Reading a nanobody interface on a HEPN domain protein

The surface this nanobody covers is a patch of helices and loops on a HEPN domain-containing protein from a marine sediment metagenome. It mixes lysines and aspartates with tyrosines and isoleucines. Every structure and binding change described here comes from computation, and none has been measured.

Target sequence: MMVDNNKNEFNRWFSQAKHDYKVAKDNLDLKNYDWVCFQSQQSTEKALKAFLFLKGERGLITHSIFNLLNFCKKIEPDFSKLSKIKKLDQYYIAARYPNGLPDNIPCEYYSREDAEECLNYAGQTISLIENLTK

Starting nanobody: DVQLQASGGGSVQAGGSLRLSCVASQNIDDDFIVGWYRQVPGSQRERVALIFARNTRYAGSVEGRFTISRDNAKNSIYLQMNNLKPEDSAVYYCRAAGYDEYWGQGTQVTVSS

Co-folded model of the target and the binder:
Amino acid sequence: MMVDNNKNEFNRWFSQAKHDYKVAKDNLDLKNYDWVCFQSQQSTEKALKAFLFLKGERGLITHSIFNLLNFCKKIEPDFSKLSKIKKLDQYYIAARYPNGLPDNIPCEYYSREDAEECLNYAGQTISLIENLTK
Amino acid sequence: DVQLQASGGGSVQAGGSLRLSCVASQNIDDDFIVGWYRQVPGSQRERVALIFARNTRYAGSVEGRFTISRDNAKNSIYLQMNNLKPEDSAVYYCRAAGYDEYWGQGTQVTVSS
Repeated sequence: MMVDNNKNEFNRWFSQAKHDYKVAKDNLDLKNYDWVCFQSQQSTEKALKAFLFLKGERGLITHSIFNLLNFCKKIEPDFSKLSKIKKLDQYYIAARYPNGLPDNIPCEYYSREDAEECLNYAGQTISLIENLTK
Repeated sequence: DVQLQASGGGSVQAGGSLRLSCVASQNIDDDFIVGWYRQVPGSQRERVALIFARNTRYAGSVEGRFTISRDNAKNSIYLQMNNLKPEDSAVYYCRAAGYDEYWGQGTQVTVSS
């Protein structure tokens, strides 16, 4: 049935989102703040996609947290509580330029405070989706 | 699609000041990395100032003299340039890097000795 397929996709994507979150937490302890921020973005992207797959949405080819969040808000207004998570998009964008000439974002530009904020955003996203999908 | 319009360039004597503005046609909010770059003919475009995450970053040659800021409500990015030197003469470009990368058209800054 199509409902079973949606639940299977949710479980697959949401498990990956939780895995990325755990990796990001480990990287915080290792002071790899750029990796914490990127993995938090990846965790959040996968969590939002998981929710949308559960609800039967298609065409989720974007990496944009802002766009994914807007799709989620149209289905479930509680996602408006997460308005600040769109800031995670900067860390996907920064990763696209790891060895760019003047455009590269050196790892020294990432602070512990940035990393902790990123983890918090990913954690909030996972928490909300867990509560909505009980 | 985002269109960036840069302005505020001009000619000034060494020691003078200029303020560059860059207005986006659409919302450029905290999901965008924003910055100012400059280019002298025959050279690579160099990063002058950047807002990334909660921090501002500057090229060493302009630190203490230039200040980048953004006003998300006005979809605008600014560069305040103080104590200008002849070596600051260049075309200045604003940049907003979201899912796609957008550049302003450039504004000429010319500093006379």

Residues are numbered sequentially along each chain, without an antibody numbering scheme. All mutations are in the binder, and each mutant is compared with the working design, the best so far.

In CDR2, the binder's Phe52 lies among target Gln90, Tyr91, Ala94, Ile105, Tyr109 and Tyr110, while its Arg57 rests on Tyr109 and hydrogen-bonds to that backbone. How does Phe52Arg with Arg57His rate as a change to binding?

Prediction: Harmful, most likely. The mutant has no reliable pose to inspect. Putting a charge into a largely aromatic pocket is a plausible cost, though His57 may contribute.

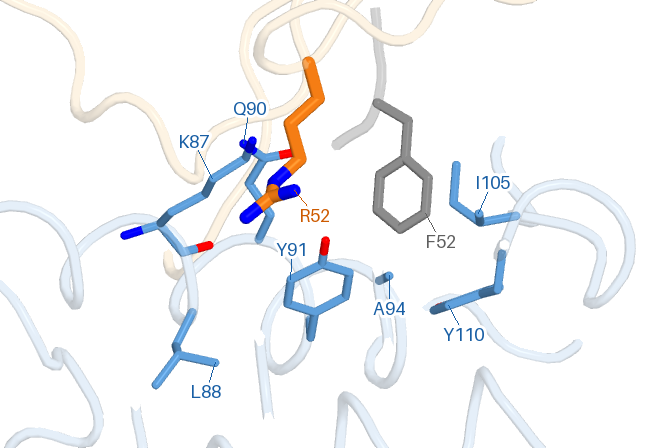
Phe52Arg overlaid on the earlier pose near target Tyr91, Ile105 and Tyr110, with the old side chain gray, the new one orange and target residues blue. The close-ups each come from a single predicted structure, whose polar contacts are dashed; the text follows the consensus of the predictions, so the two can differ.

Asp31 in CDR1 touches target Lys86 and the like-charged Asp89. Arg54 in CDR2 lies near target Lys87, touches Asp114 and forms a salt bridge with Glu117. Should Asp31Gly with Arg54Ala bind worse than the working design?

Prediction: No, about the same. Both small replacements only graze the target, and binder Trp103 picks up target Pro102. Relief of two charge repulsions may offset the lost contacts.

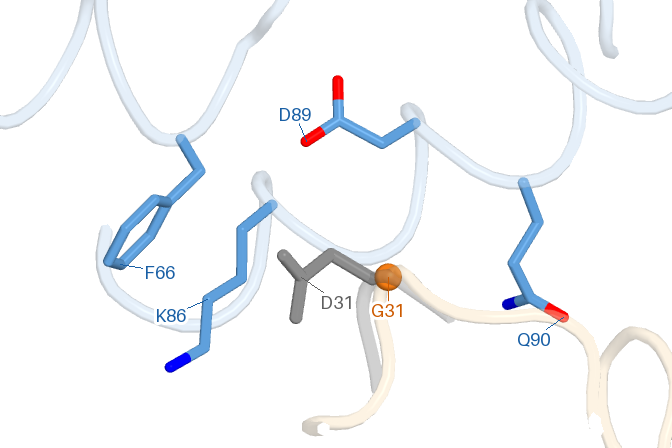
Asp31Gly beside target Lys86, Asp89 and Gln90.

In CDR2, Ala53 touches target Tyr91 and bonds through its backbone to Gln90, while Asn55 brushes target Tyr109 and Asp114. Does Ala53Leu with Asn55Tyr strengthen or weaken the complex?

Prediction: It weakens it greatly, leaving the pose uncertain. Two larger side chains may crowd a loop that sits close against the target.

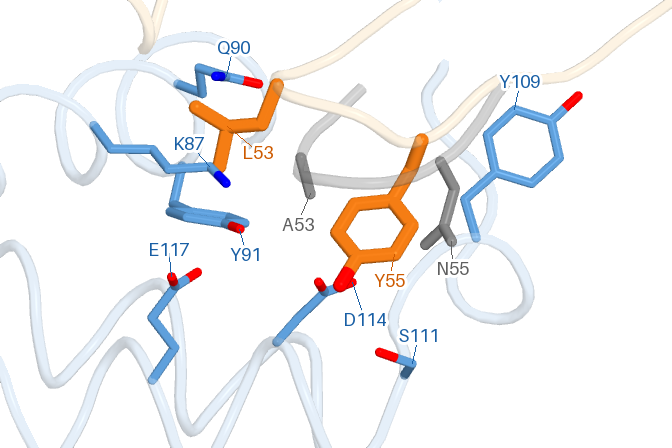
Ala53Leu and Asn55Tyr overlaid on the earlier pose near target Gln90, Tyr91 and Asp114.

Arg57 holds target Tyr109 by packing and a hydrogen bond, and Glu101 in CDR3 just reaches target Tyr97. True or false: Arg57Pro with Glu101Met would favor binding.

Prediction: False; binding would be about the same. Pro57 still leans on Tyr109, and Met101 makes no lasting contact. Arginine's hydrogen bond seems dispensable here.

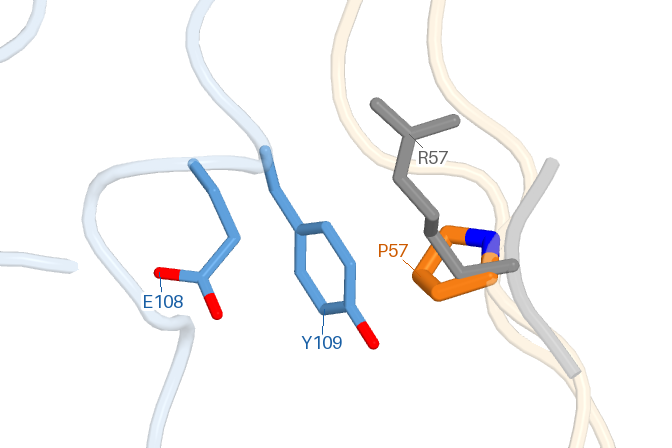
Arg57Pro beside target Glu108 and Tyr109.

Asp30 in CDR1 lies against target Lys87, its backbone bonded to Gln90, and Phe52 fills the tyrosine-lined pocket. How does Asp30Ile with Phe52Met rate?

Prediction: Probably harmful, with no dependable pose. Isoleucine removes a negative charge beside a lysine, and methionine lacks the flat ring that suits aromatic neighbours. Either could be responsible.

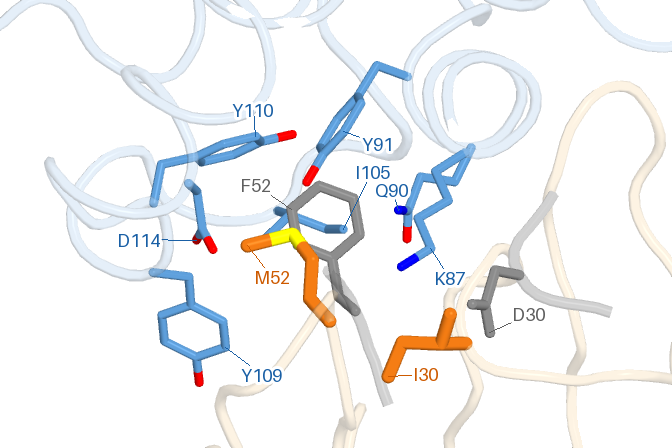
Asp30Ile and Phe52Met near target Lys87, Tyr91 and Tyr110.

Ala53 sits against target Gln90 and Tyr91, and Arg57 against target Tyr109. Would Ala53Tyr with Arg57Glu bind worse than the working design?

Prediction: Yes, far worse, and its placement is unresolved. A second bulky residue at 53 points toward crowding, although the charge reversal at 57 could also matter.

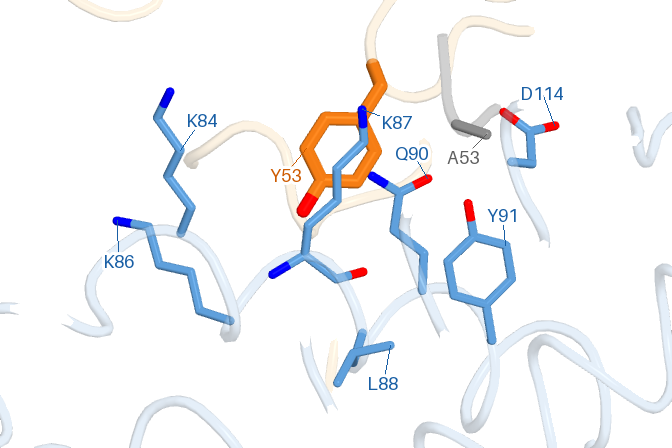
Ala53Tyr overlaid on the earlier pose near target Lys87, Gln90 and Tyr91.

Arg57 contacts the ring-bearing target Tyr109, while Ala97 in CDR3 skims target Ile93. Is the complex strengthened or weakened by Arg57Ala with Ala97Val?

Prediction: Weakened. Ala57 still meets Tyr109, Val97 still skims Ile93, and binder Asn55 gains a hydrogen bond to target Asp114. Since proline at 57 also gives up arginine's bond, these contacts do not explain the decline.

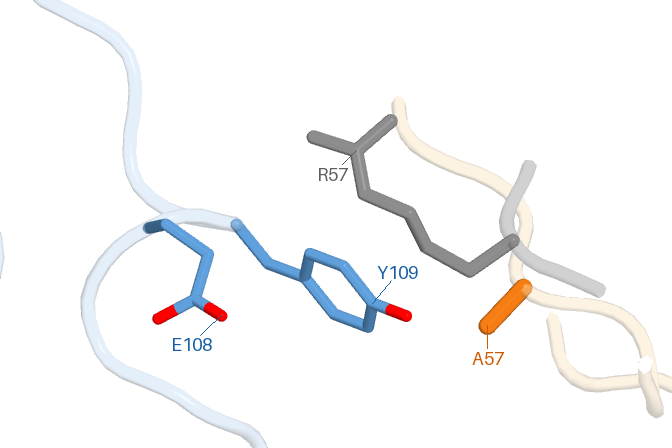
Arg57Ala next to target Glu108 and Tyr109.

Asp31 contacts target Lys86 and Asp89, and Asn55 lies at the fringe of target Tyr109 and Asp114. True or false: Asp31Asn with Asn55Leu would favor binding.

Prediction: False; it would strongly disfavor binding, and no convincing pose emerges. The mutant with glycine at 31 holds its own without the charge, so suspicion leans toward a greasy leucine beside Asp114.

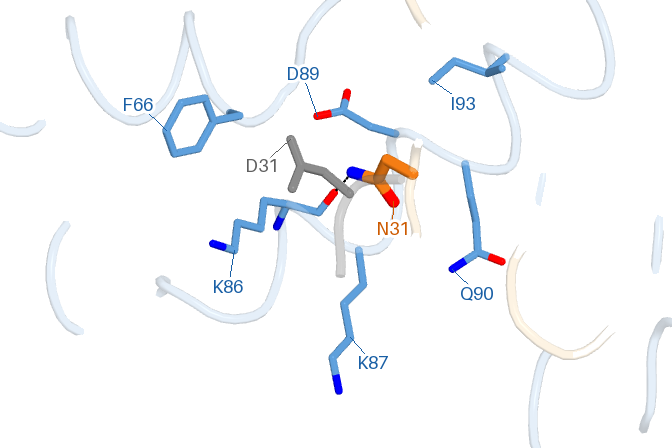
Asp31Asn near target Lys86, Asp89 and Gln90.

Take the same two residues, Asp31 by target Lys86 and Asp89, and Asn55 by target Tyr109 and Asp114. How does Asp31Glu with Asn55Arg rate?

Prediction: Beneficial, most likely, and this becomes the working design. Arg55 forms a salt bridge with Asp114 and a hydrogen bond to the Tyr109 backbone. Glu31 keeps both neighbours without the close like-charge approach to Asp89. Better charge pairing at both sites plausibly outweighs a few contacts lost elsewhere, including binder Phe52 with target Ala94.

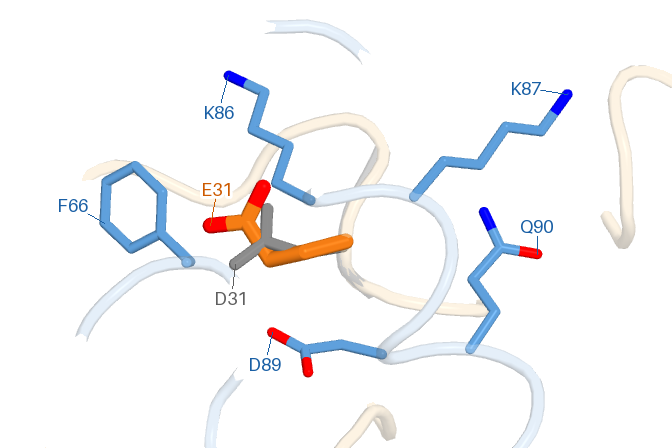
Asp31Glu alongside target Lys86 and Asp89.

Arg57 now simply rests on target Tyr109. Tyr99 in CDR3 touches target His63, Ser64 and Tyr92, with backbone bonds to Asp89 and Arg96. Should Arg57Lys with Tyr99Ala bind worse than the working design?

Prediction: No, it should bind better, and both mutations are kept. Lys57 stays on Tyr109, and Ala99 retains Ser64 and the bond to Arg96. Binder Glu101 gains a hydrogen bond to target Tyr97. Removing the large ring may let CDR3 settle differently, but neither mutation is tested alone.

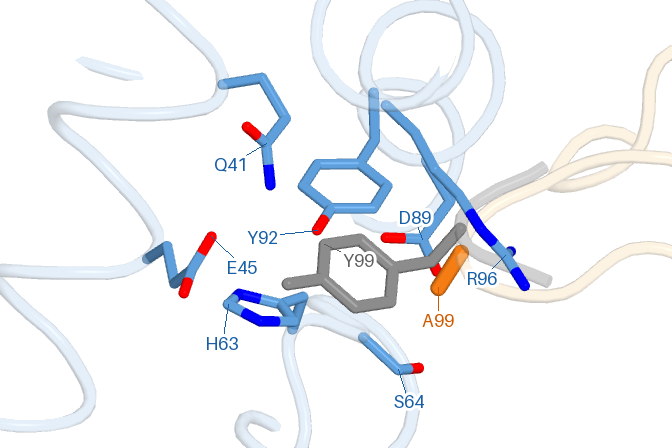
Tyr99Ala among target His63, Ser64, Tyr92 and Arg96.

In CDR1, Ile33 touches target Gln90 and Val34 has no regular target partner. Asp100 in CDR3 grazes target Arg96. Do Ile33Ser, Val34Ile and Asp100Ser together strengthen or weaken the complex?

Prediction: They strengthen it, and all three join the working design. Ser33 keeps Gln90, Ile34 stays off the target, and Ser100 brushes target Ile93. Binder Phe52 regains Ala94 but leaves Tyr109, Leu50 reaches target Ile105, and framework Arg47 bonds to the target's Pro102 backbone, while Tyr37 loses its bond to target Asp103. The benefit may come from a subtle reseating of the binder.

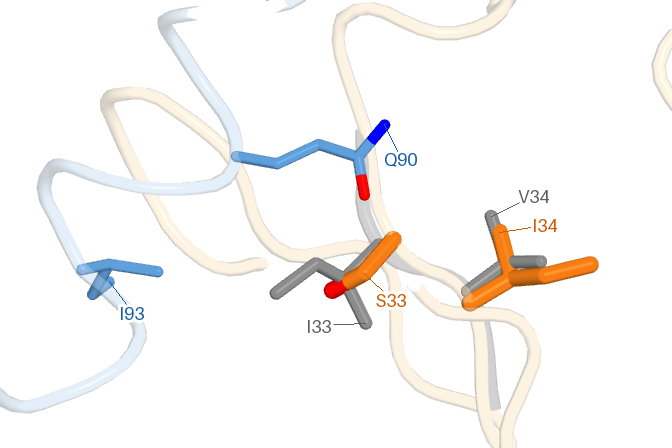
Ile33Ser and Val34Ile with target Gln90 and Ile93.

Glu31 now forms a salt bridge with target Lys86, and Ser33 meets target Gln90. Glu101 touches target Ile93 and bonds to Tyr97, close to the like-charged Asp103. True or false: Glu31Leu, Ser33Leu and Glu101Leu together would favor binding.

Prediction: False; they would disfavor it heavily, with no trustworthy pose. Leucine can supply neither the salt bridge nor the hydrogen bond, which probably matters at these polar sites.

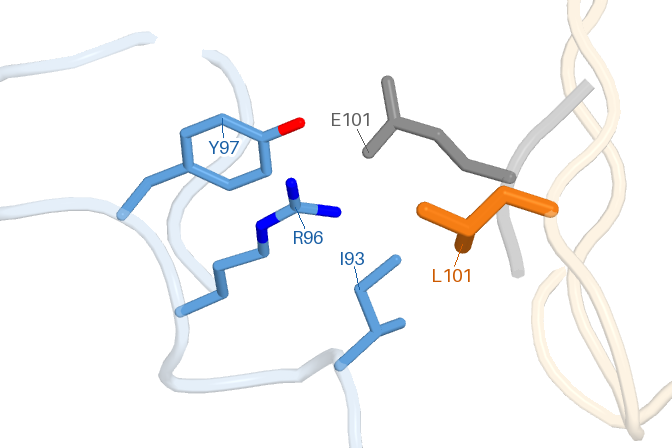
Glu101Leu overlaid on the earlier pose near target Ile93, Arg96 and Tyr97.

Ser33 touches target Gln90, Arg55 ties down target Tyr109 and Asp114, and Ala97 rests on target Ile93. How does the trio Ser33Lys, Arg55Pro and Ala97Leu rate?

Prediction: Very harmful, most likely. Lys33 bonds to the Gln90 backbone, but Pro55 loses hold of the target and Leu97 only grazes Asp103. Binder Glu101 lets go of Ile93 and Tyr97. Losing Arg55's pairing and disturbing CDR3 are both likely costs.

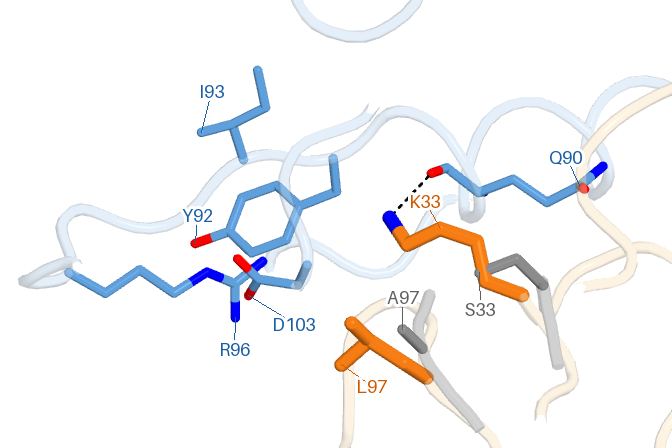
Ser33Lys and Ala97Leu near target Gln90, Ile93 and Asp103.

Asp30 lies on target Lys87 with a backbone bond to Gln90, and Glu31 pairs with target Lys86. Would Asp30Tyr with Glu31Lys bind worse than the working design?

Prediction: Yes, much worse, and the binder cannot be placed with confidence. Two acids facing target lysines disappear and a positive charge arrives, so repulsion is a reasonable guess.

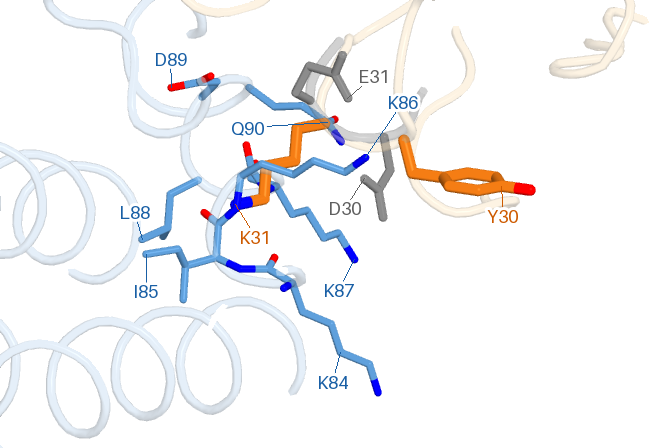
Asp30Tyr and Glu31Lys overlaid on the earlier pose near target Lys86 and Lys87.

Arg54 sits near the like-charged target Lys87, and Ser100 lightly touches target Ile93. Does Arg54Lys with Ser100Leu strengthen or weaken the complex?

Prediction: It weakens it. Lys54 keeps the awkward charge, and Leu100 finds no stable partner. Binder Arg47, Phe52 and Glu101 lose contacts with target Pro102, Ala94 and Ile93 respectively, suggesting a broader shift of unclear origin.

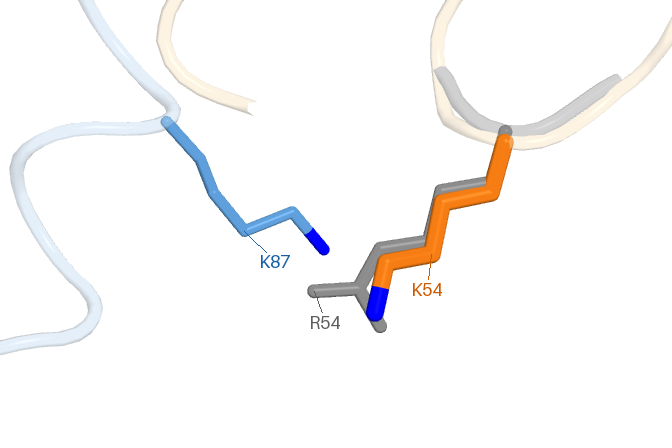
Arg54Lys next to target Lys87.

Asp29 in CDR1 forms a salt bridge with target Lys86. Phe52 nestles among target Tyr91, Ala94, Ile105 and Tyr110, and the Ala53 backbone bonds to target Gln90. True or false: Asp29Asn, Phe52Tyr and Ala53Val together would favor binding.

Prediction: False; they would disfavor it sharply, and the pose is doubtful. The mutant gives up a charge pair while enlarging two closely fitted residues, any of which could hurt.

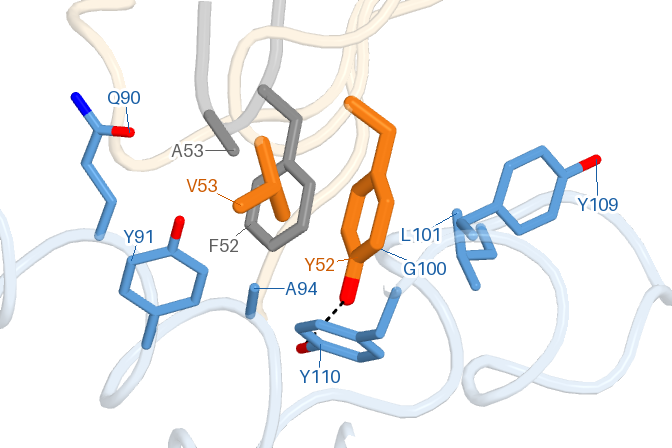
Phe52Tyr and Ala53Val among target Gln90, Tyr91, Ala94 and Tyr110.

Phe52 occupies that same pocket, and Arg55 engages target Asp114 and the Tyr109 backbone. How does Phe52Tyr with Arg55Gln rate?

Prediction: Very harmful, in all likelihood, with no settled pose. Glutamine cannot form the salt bridge, and the pocket may not accommodate a hydroxyl. Both mutants carrying Tyr52 do badly, though both carry other changes.

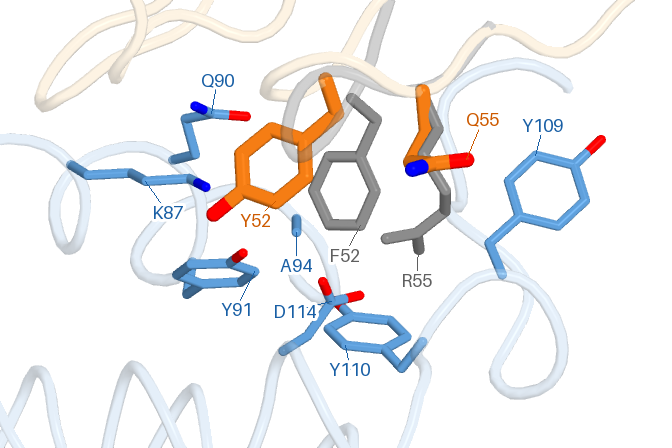
Phe52Tyr and Arg55Gln overlaid on the earlier pose near target Tyr91, Tyr110 and Asp114.

Asp29 pairs with target Lys86, and Ser33 lies against target Gln90. Should Asp29Thr with Ser33Leu bind worse than the working design?

Prediction: Yes, worse. Thr29 offers Lys86 a hydrogen bond in place of the salt bridge, and Leu33 reaches target Ile105. Binder Asp30 gains a salt bridge to Lys87, but Leu50 loses Ile105, Phe52 loses Ala94 and Arg47 loses its Pro102 bond. Leucine may be displacing its neighbours.

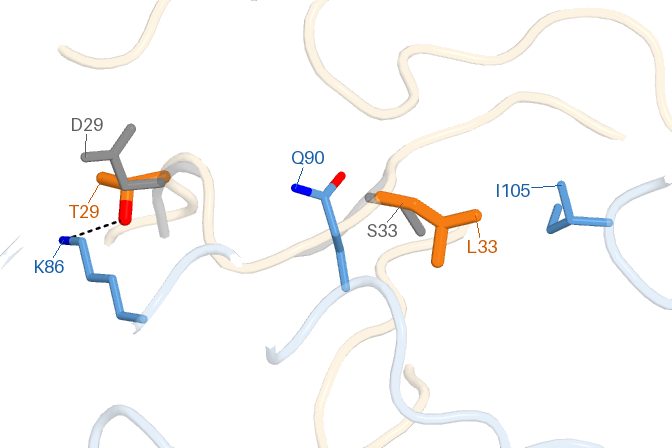
Asp29Thr and Ser33Leu near target Lys86, Gln90 and Ile105.

The best design overall carries Asp31Glu, Ile33Ser, Val34Ile, Asn55Arg, Arg57Lys, Tyr99Ala and Asp100Ser. It is predicted to bind far better than the starting nanobody, with a confidently modelled interface.

Final nanobody: DVQLQASGGGSVQAGGSLRLSCVASQNIDDEFSIGWYRQVPGSQRERVALIFARRTKYAGSVEGRFTISRDNAKNSIYLQMNNLKPEDSAVYYCRAAGASEYWGQGTQVTVSS

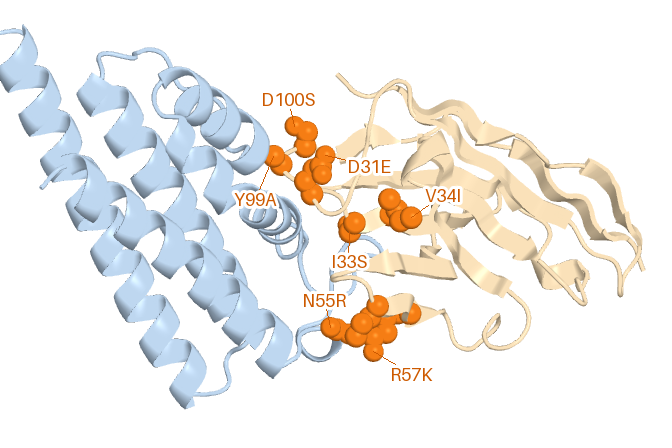
The whole final complex, with the target pale blue, the binder pale orange and side chains that differ from the start as orange spheres.

What does this target want from a binder? Because mutations come in groups, each preference is an inference. The predictions favor phenylalanine at binder position 52, in the pocket of target Tyr91, Ala94, Ile105 and Tyr110, with a small Ala53 whose backbone bonds to Gln90. They favor acids at 29, 30 and 31 facing target Lys86 and Lys87, and arginine at 55 for target Asp114 and the Tyr109 backbone.

Around that core, they favor small residues at binder positions 33, 97, 99 and 100, and Glu101 bonding to target Tyr97. Binder Leu50 and Lys57 cover target Tyr109, while Arg47, never varied, holds the backbone of target Pro102 and Asn104. Positions 54 and 57 appear to allow some latitude. The changes the predictions argue against are replacing Phe52, adding bulk at 53, putting uncharged residues in place of Arg55, and bringing positive or hydrophobic side chains into the acidic stretch of CDR1.